The binder covers a surface of a Clostridium CoA-binding domain-containing protein that combines a loop rich in exposed backbone, a largely nonpolar helix face and a patch of lysine and tyrosine side chains. Structures and binding outcomes alike are computed here, and none has been measured.

Target sequence: MNLESIYSEEITWAVIGDILNKEKYAYKILKNFENKGYNVVGVTPYDEIDGEMKELKDIDLNIEGVNLCVSPSKGYENLFNDTNHKIKYVIAQPGARSEKIKELCKDRGIEYIEACTLVTLIKKNRI

Starting design, an 89-residue minibinder: QLNLKKFLKAHEDFDFEGLSDKEQLEQLLSAGADFIVTTVLEEGKEITDEEQDSFFDELVKHFKDRPGFFKNISESKSLFKKIFYEEYQ

Binder helix 2 runs from the target's P94–R97 loop to its helical residues L118, V119, I122 and K123. The end of binder helix 1 and the following loop meet target K24 and Y25. Each trial edits the best design so far, called the parent.

## Trial 1

Q27→R + L41→F + E42→Y + Y88→F is predicted to be severely damaging. In the parent's helix 2, Q27 hydrogen-bonds to the backbone of target G95, A96 and R97, L41 rests on V119, I122 and K123, and E42 on I122. Y88, in helix 4, only grazes target K123. The variant has no reliable placement, and no single edit can be blamed.

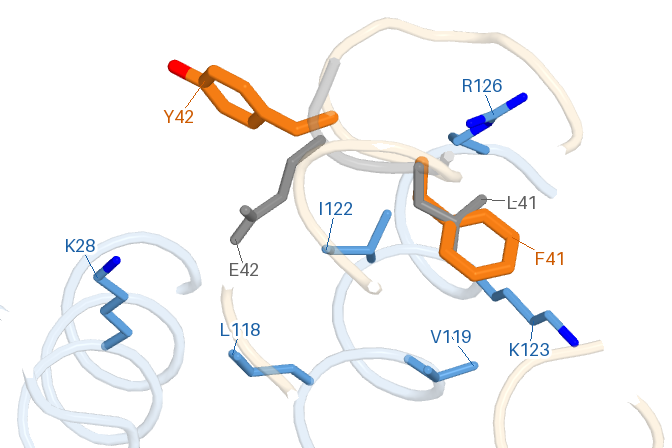
L41→F and E42→Y near target K28, V119, I122 and K123, with old side chains gray, new ones orange and target residues blue. Dashes in these pictures mark polar contacts in a single prediction; the description keeps to bonds found in a majority of the models.

## Trial 2

E12→Q + Q27→L + D34→G + L41→K is predicted to be highly damaging, with no dependable binding mode. Loop residue 12 gives up the charge that pairs with target K24. In helix 2, leucine cannot make Q27's hydrogen bonds, glycine removes the side chain lying on target C116, and lysine brings charge to a largely nonpolar patch. Any of these could contribute.

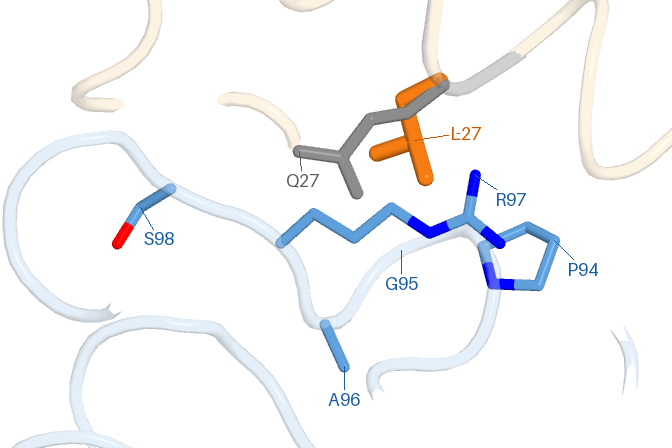
Q27→L, laid onto the parent's pose, beside target P94–S98.

## Trial 3

E12→S is predicted to be advantageous. The loop's salt bridge to target K24 becomes a hydrogen bond, and binder T38 gains one to target Y25. A short polar side chain may let this region settle more comfortably. The variant becomes the parent.

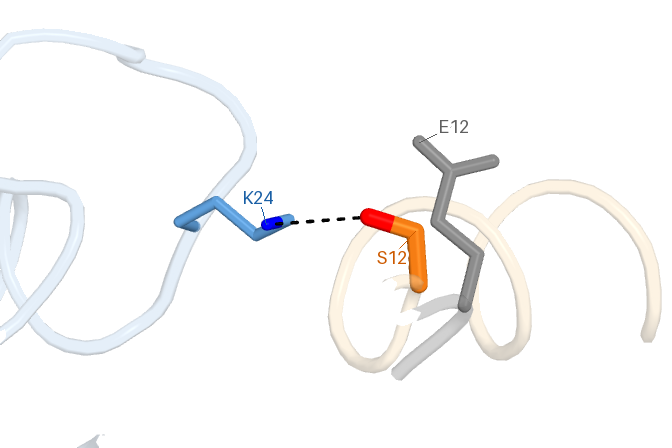
E12→S beside target K24.

## Trial 4

Q27→N, in helix 2, is predicted to be strongly advantageous and is carried forward. Asparagine keeps the hydrogen bonds to the target's G95–R97 backbone and the packing on G95 and R97. Binder E23, D34 and T38 gain contact with target E99, P94 and Y25, respectively. The same amide on a shorter side chain plausibly draws the helix closer.

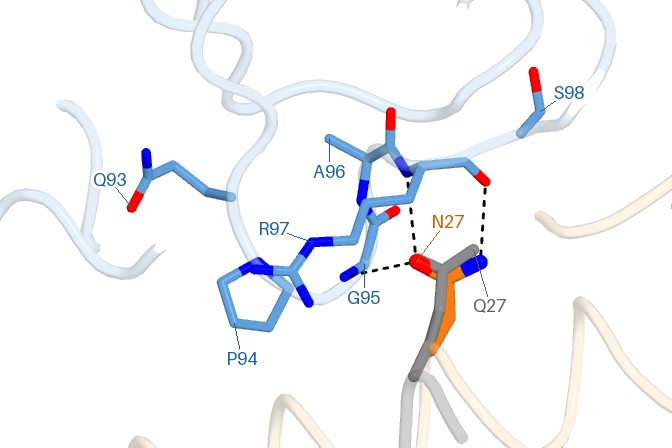
Q27→N against the target's Q93–S98 segment.

## Trial 5

Q89→N is predicted to be neutral. The C-terminal glutamine has no persistent target contact in this parent, and asparagine only brushes target K123, so little is at stake. The parent stands.

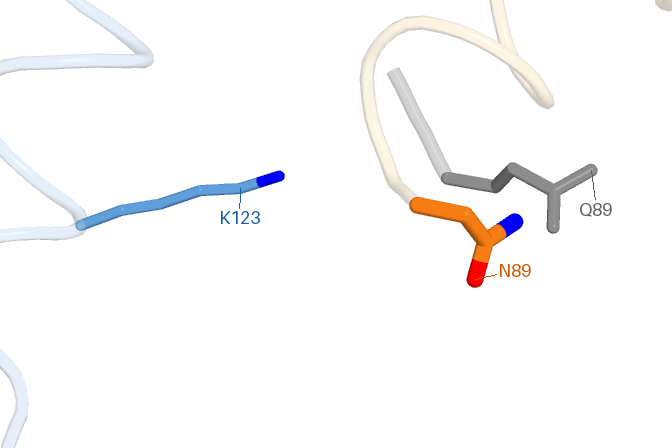
Q89→N near target K123.

## Trial 6

T38→V, in helix 2, is predicted to be tolerated, without gain, and is not kept. Valine loses the hydrogen bond to target Y25 but still lies against Y25 and L118, suggesting that the hydroxyl is dispensable. Elsewhere, binder K9 engages target E23 and K24, while binder D13 loses its salt bridge to K24 and F14 leaves target G95.

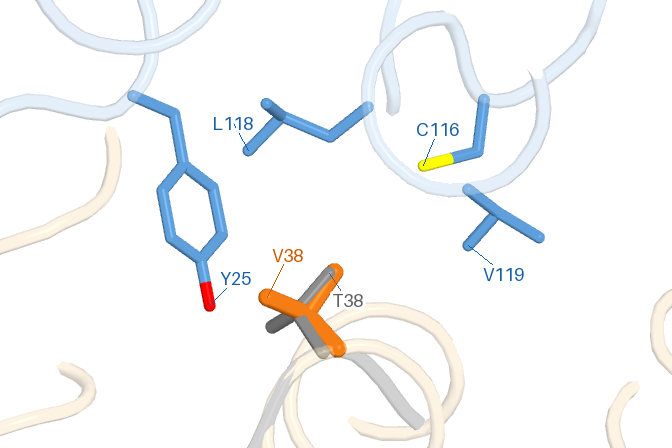
T38→V among target Y25, C116, L118 and V119.

## Trial 7

The loop edit D15→Y is predicted to be damaging and is dropped. Aspartate skims target S71, P72 and S73, whereas tyrosine presses on S71. Binder E87 gains a salt bridge to target R97, but binder F16, N27 and L41 lose their links to target G95, A96 and I122, respectively. The ring may nudge the binder out of position.

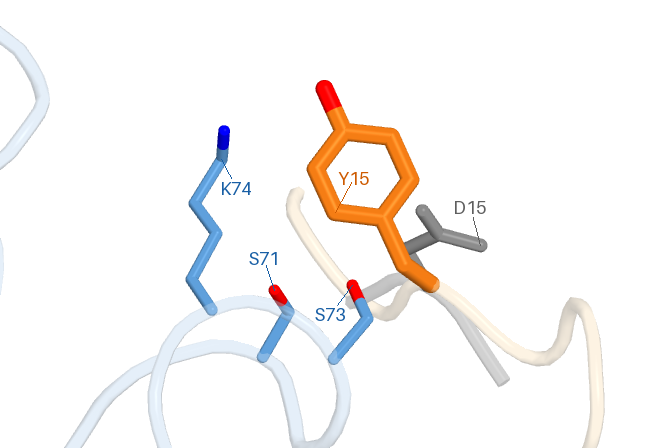
D15→Y beside target S71, S73 and K74.

## Trial 8

A31→I, in helix 2, is predicted to be damaging, so the parent remains. Isoleucine turns a glancing contact with target P94 into packing, and binder S30 and E87 gain polar contacts with target G95 and R97. However, binder A10, D13 and D34 lose contacts with target Y25, Y46 and C116, respectively. A large side chain branching close to the helix may be hard to accommodate.

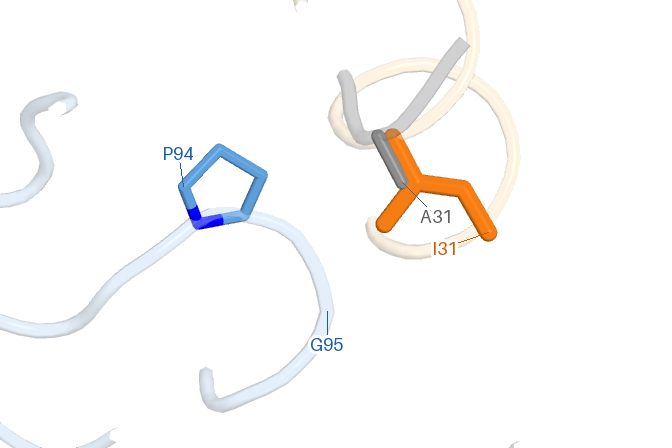
A31→I next to target P94 and G95.

## Trial 9

D15→N + N27→Y + F35→L + Y88→D is predicted to be severely damaging. In the parent, loop residue D15 and helix 2 residue F35 make only light contact with the target, and Y88 in helix 4 makes none that lasts. Losing N27's amide at the target's G95–R97 backbone is thus a likely cause, though not isolated here. The variant cannot be placed with confidence.

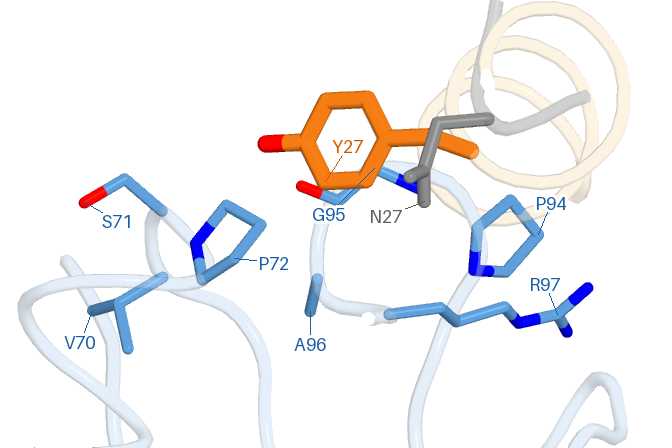
N27→Y, laid onto the parent's pose, between target V70–P72 and P94–R97.

## Trial 10

A10→V, in helix 1, is predicted to be neutral and is not retained. Both side chains sit on target Y25, and the variant adds a backbone hydrogen bond to target K24. The site appears to have room for a larger nonpolar group.

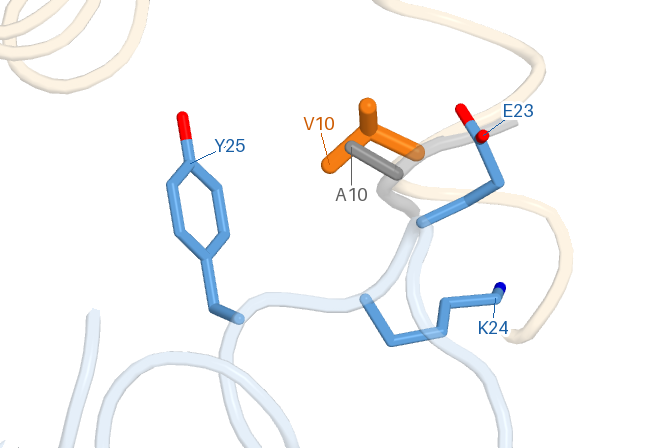
A10→V beside target E23, K24 and Y25.

## Trial 11

A31→T is predicted to be tolerated, with no net change. Threonine reaches from helix 2 to pack on target P94, which alanine scarcely meets. Binder residues 9–11 gain backbone hydrogen bonds to target K24 and Y25, while S12 and D13 lose polar contacts with target K24 and Y46. Threonine branches like isoleucine but is smaller, which may explain its milder effect. The parent is unchanged.

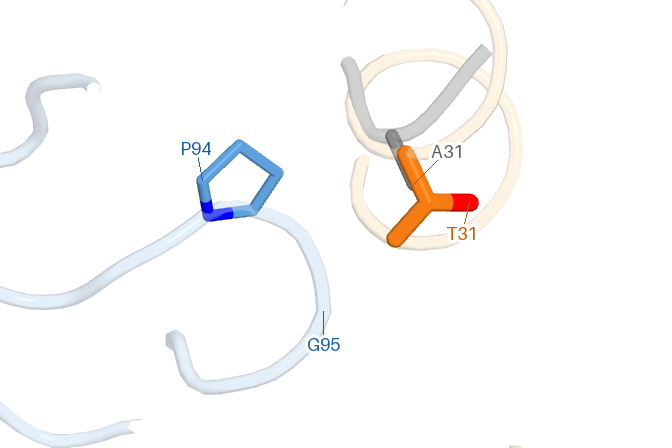
A31→T next to target P94 and G95.

## Trial 12

K9→R + D34→S + T38→V + E42→Q is predicted to be neutral and is set aside. In helix 1, R9 forms a salt bridge to target E23 and a backbone hydrogen bond to K24, residues that K9 hardly reaches. In helix 2, S34 loosens from target P94 and C116, V38 keeps L118 but loses Y25, and Q42 trades a salt bridge with K28 for packing on I122. Binder residues 10–13 shift much as in trial 11, so gains and losses may cancel.

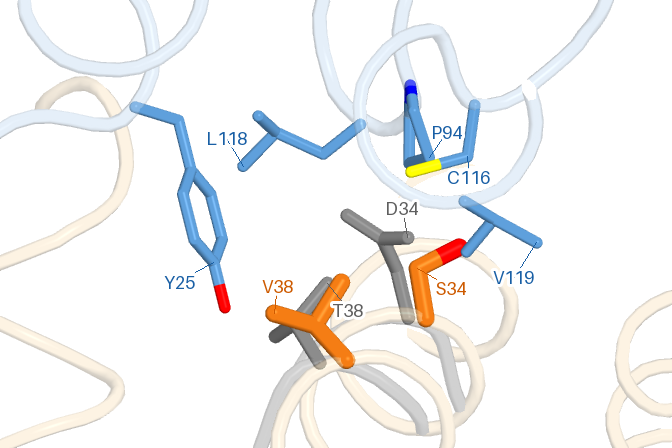
T38→V and D34→S near target Y25, P94, C116 and L118.

## Trial 13

The charge reversal K9→D is predicted to be tolerated, without benefit, and the parent stays. Lysine lies in helix 1 at the fringe of target E23 and K24, and aspartate only grazes K24. Charge here seems to matter little.

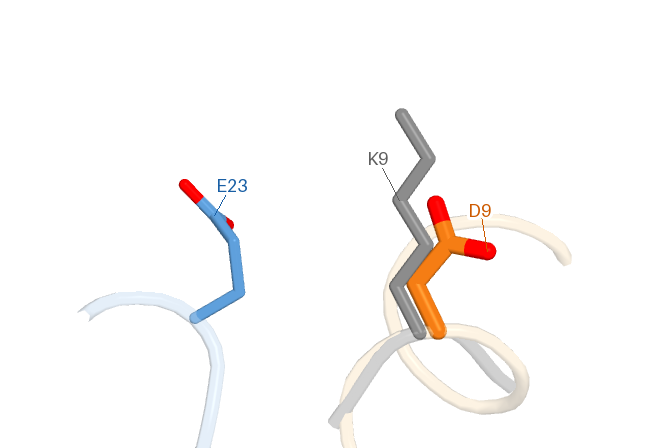
K9→D near target E23.

## Trial 14

H11→T + V37→A + T38→V + G44→N is predicted to be neutral and is not adopted. Position 11 in helix 1 and position 38 in helix 2 both lose target Y25, although V38 keeps L118. A37, also in helix 2, withdraws from target V119, and loop position 44 stays clear of the target. Binder E87 pairs with target R97, while binder K6 approaches the like-charged target K28. The contacts do not clearly explain why the lost packing costs so little.

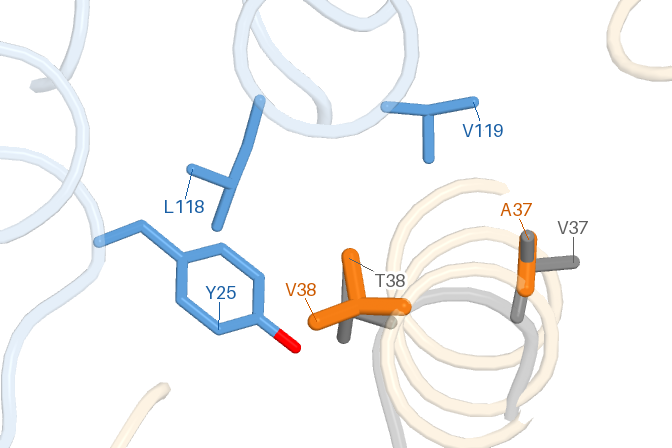
T38→V and V37→A near target Y25, L118 and V119.

## Trial 15

N27→H alone is predicted to be severely damaging, leaving no credible pose. Histidine can form hydrogen bonds, but its ring probably cannot match the fit of the helix 2 amide against the target's G95–R97 backbone. N27 stays.

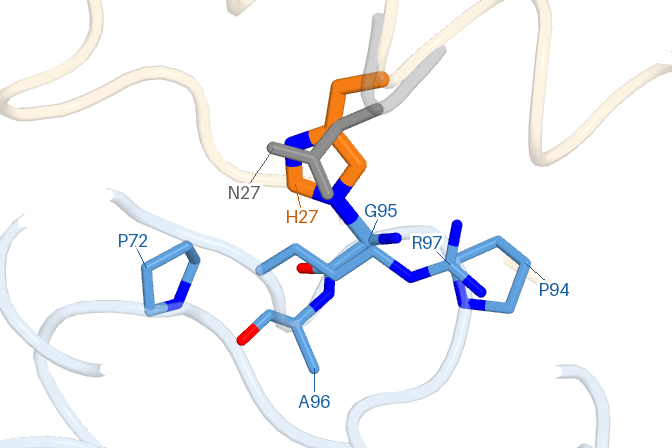
N27→H near target P72 and P94–R97.

## Trial 16

N27→E is predicted to be highly damaging and is discarded. No reliable complex emerges, although glutamate is about the size of the original glutamine. Its carboxylate cannot donate hydrogen bonds, and burying that charge against the target's G95–R97 backbone is probably costly.

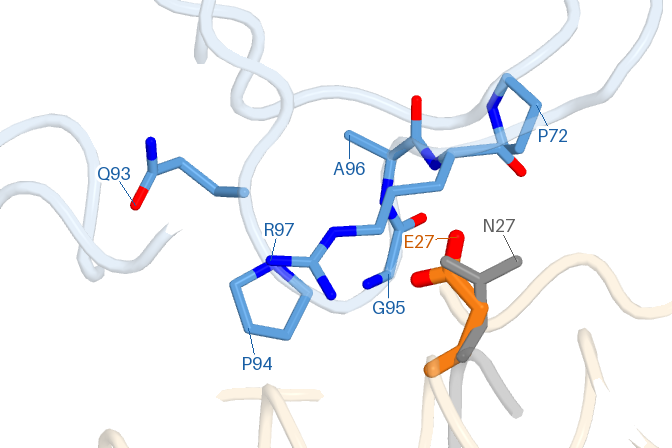
N27→E, laid onto the parent's pose, near target P72 and Q93–R97.

## Trial 17

K9→R + A10→M + A31→M + D34→S is predicted to be advantageous and is kept. In helix 1, R9 gains a backbone hydrogen bond to target K24, and M10 maintains the contact with Y25. In helix 2, M31 spreads over target P94 and G95, while S34 keeps P94 but releases C116. Binder D13 and F14 gain contacts with target S71 and C69, though D13 also nears the like-charged target D18. Unbranched methionine may fit where isoleucine does not, but no edit can be credited separately.

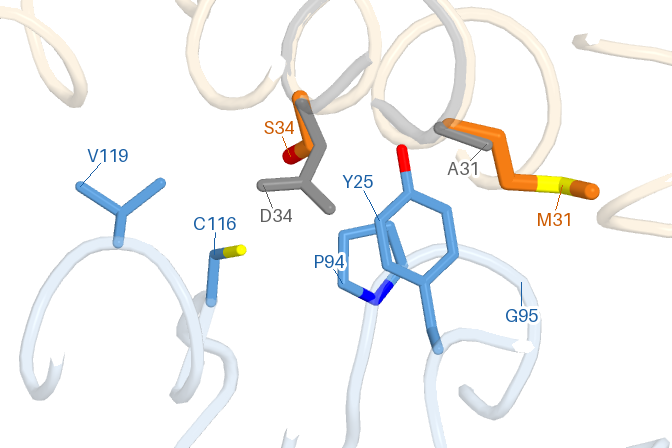
D34→S and A31→M near target Y25, P94, G95 and C116.

## What the target wants

The best design comes from trial 17 and carries K9→R + A10→M + E12→S + Q27→N + A31→M + D34→S. It is predicted to bind far better than the start, with a confidently modelled interface.

Final design: QLNLKKFLRMHSDFDFEGLSDKEQLENLLSMGASFIVTTVLEEGKEITDEEQDSFFDELVKHFKDRPGFFKNISESKSLFKKIFYEEYQ

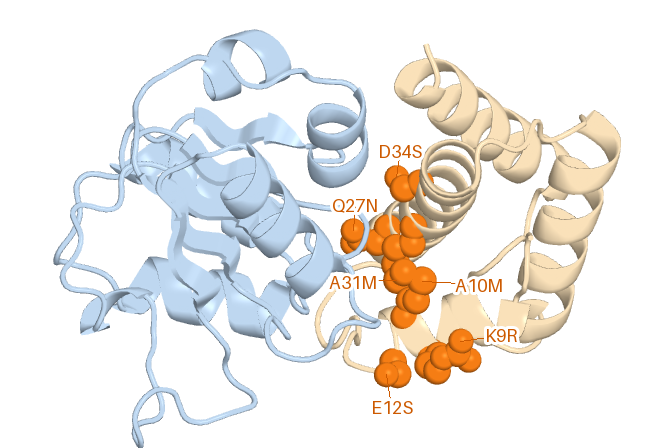
The whole final complex, with the target pale blue, the binder pale orange and side chains that differ from the start as orange spheres.

Above all, the predictions favor a neutral amide at binder position 27, facing the target's G95–R97 backbone, with asparagine well ahead of glutamine. Histidine and glutamate are each severely damaging in the models, as are the combinations containing arginine, leucine or tyrosine there.

Around this anchor, the best model places nonpolar F14, F16 and M31 on the target's P94–A96 stretch, M10 on Y25, and L41 on V119, I122 and K123. Of these, F14 and F16 are never edited and L41 is never edited alone, so their importance is inferred from contacts. Near target K24, the predictions prefer serine to glutamate at binder position 12, beside D13, which pairs with K24 and hydrogen-bonds to target Y46.

Binder positions 9, 10, 38 and 89 accept the single edits tried. The predictions disfavor tyrosine at 15 and isoleucine at 31, both of which add local packing while contacts elsewhere are lost.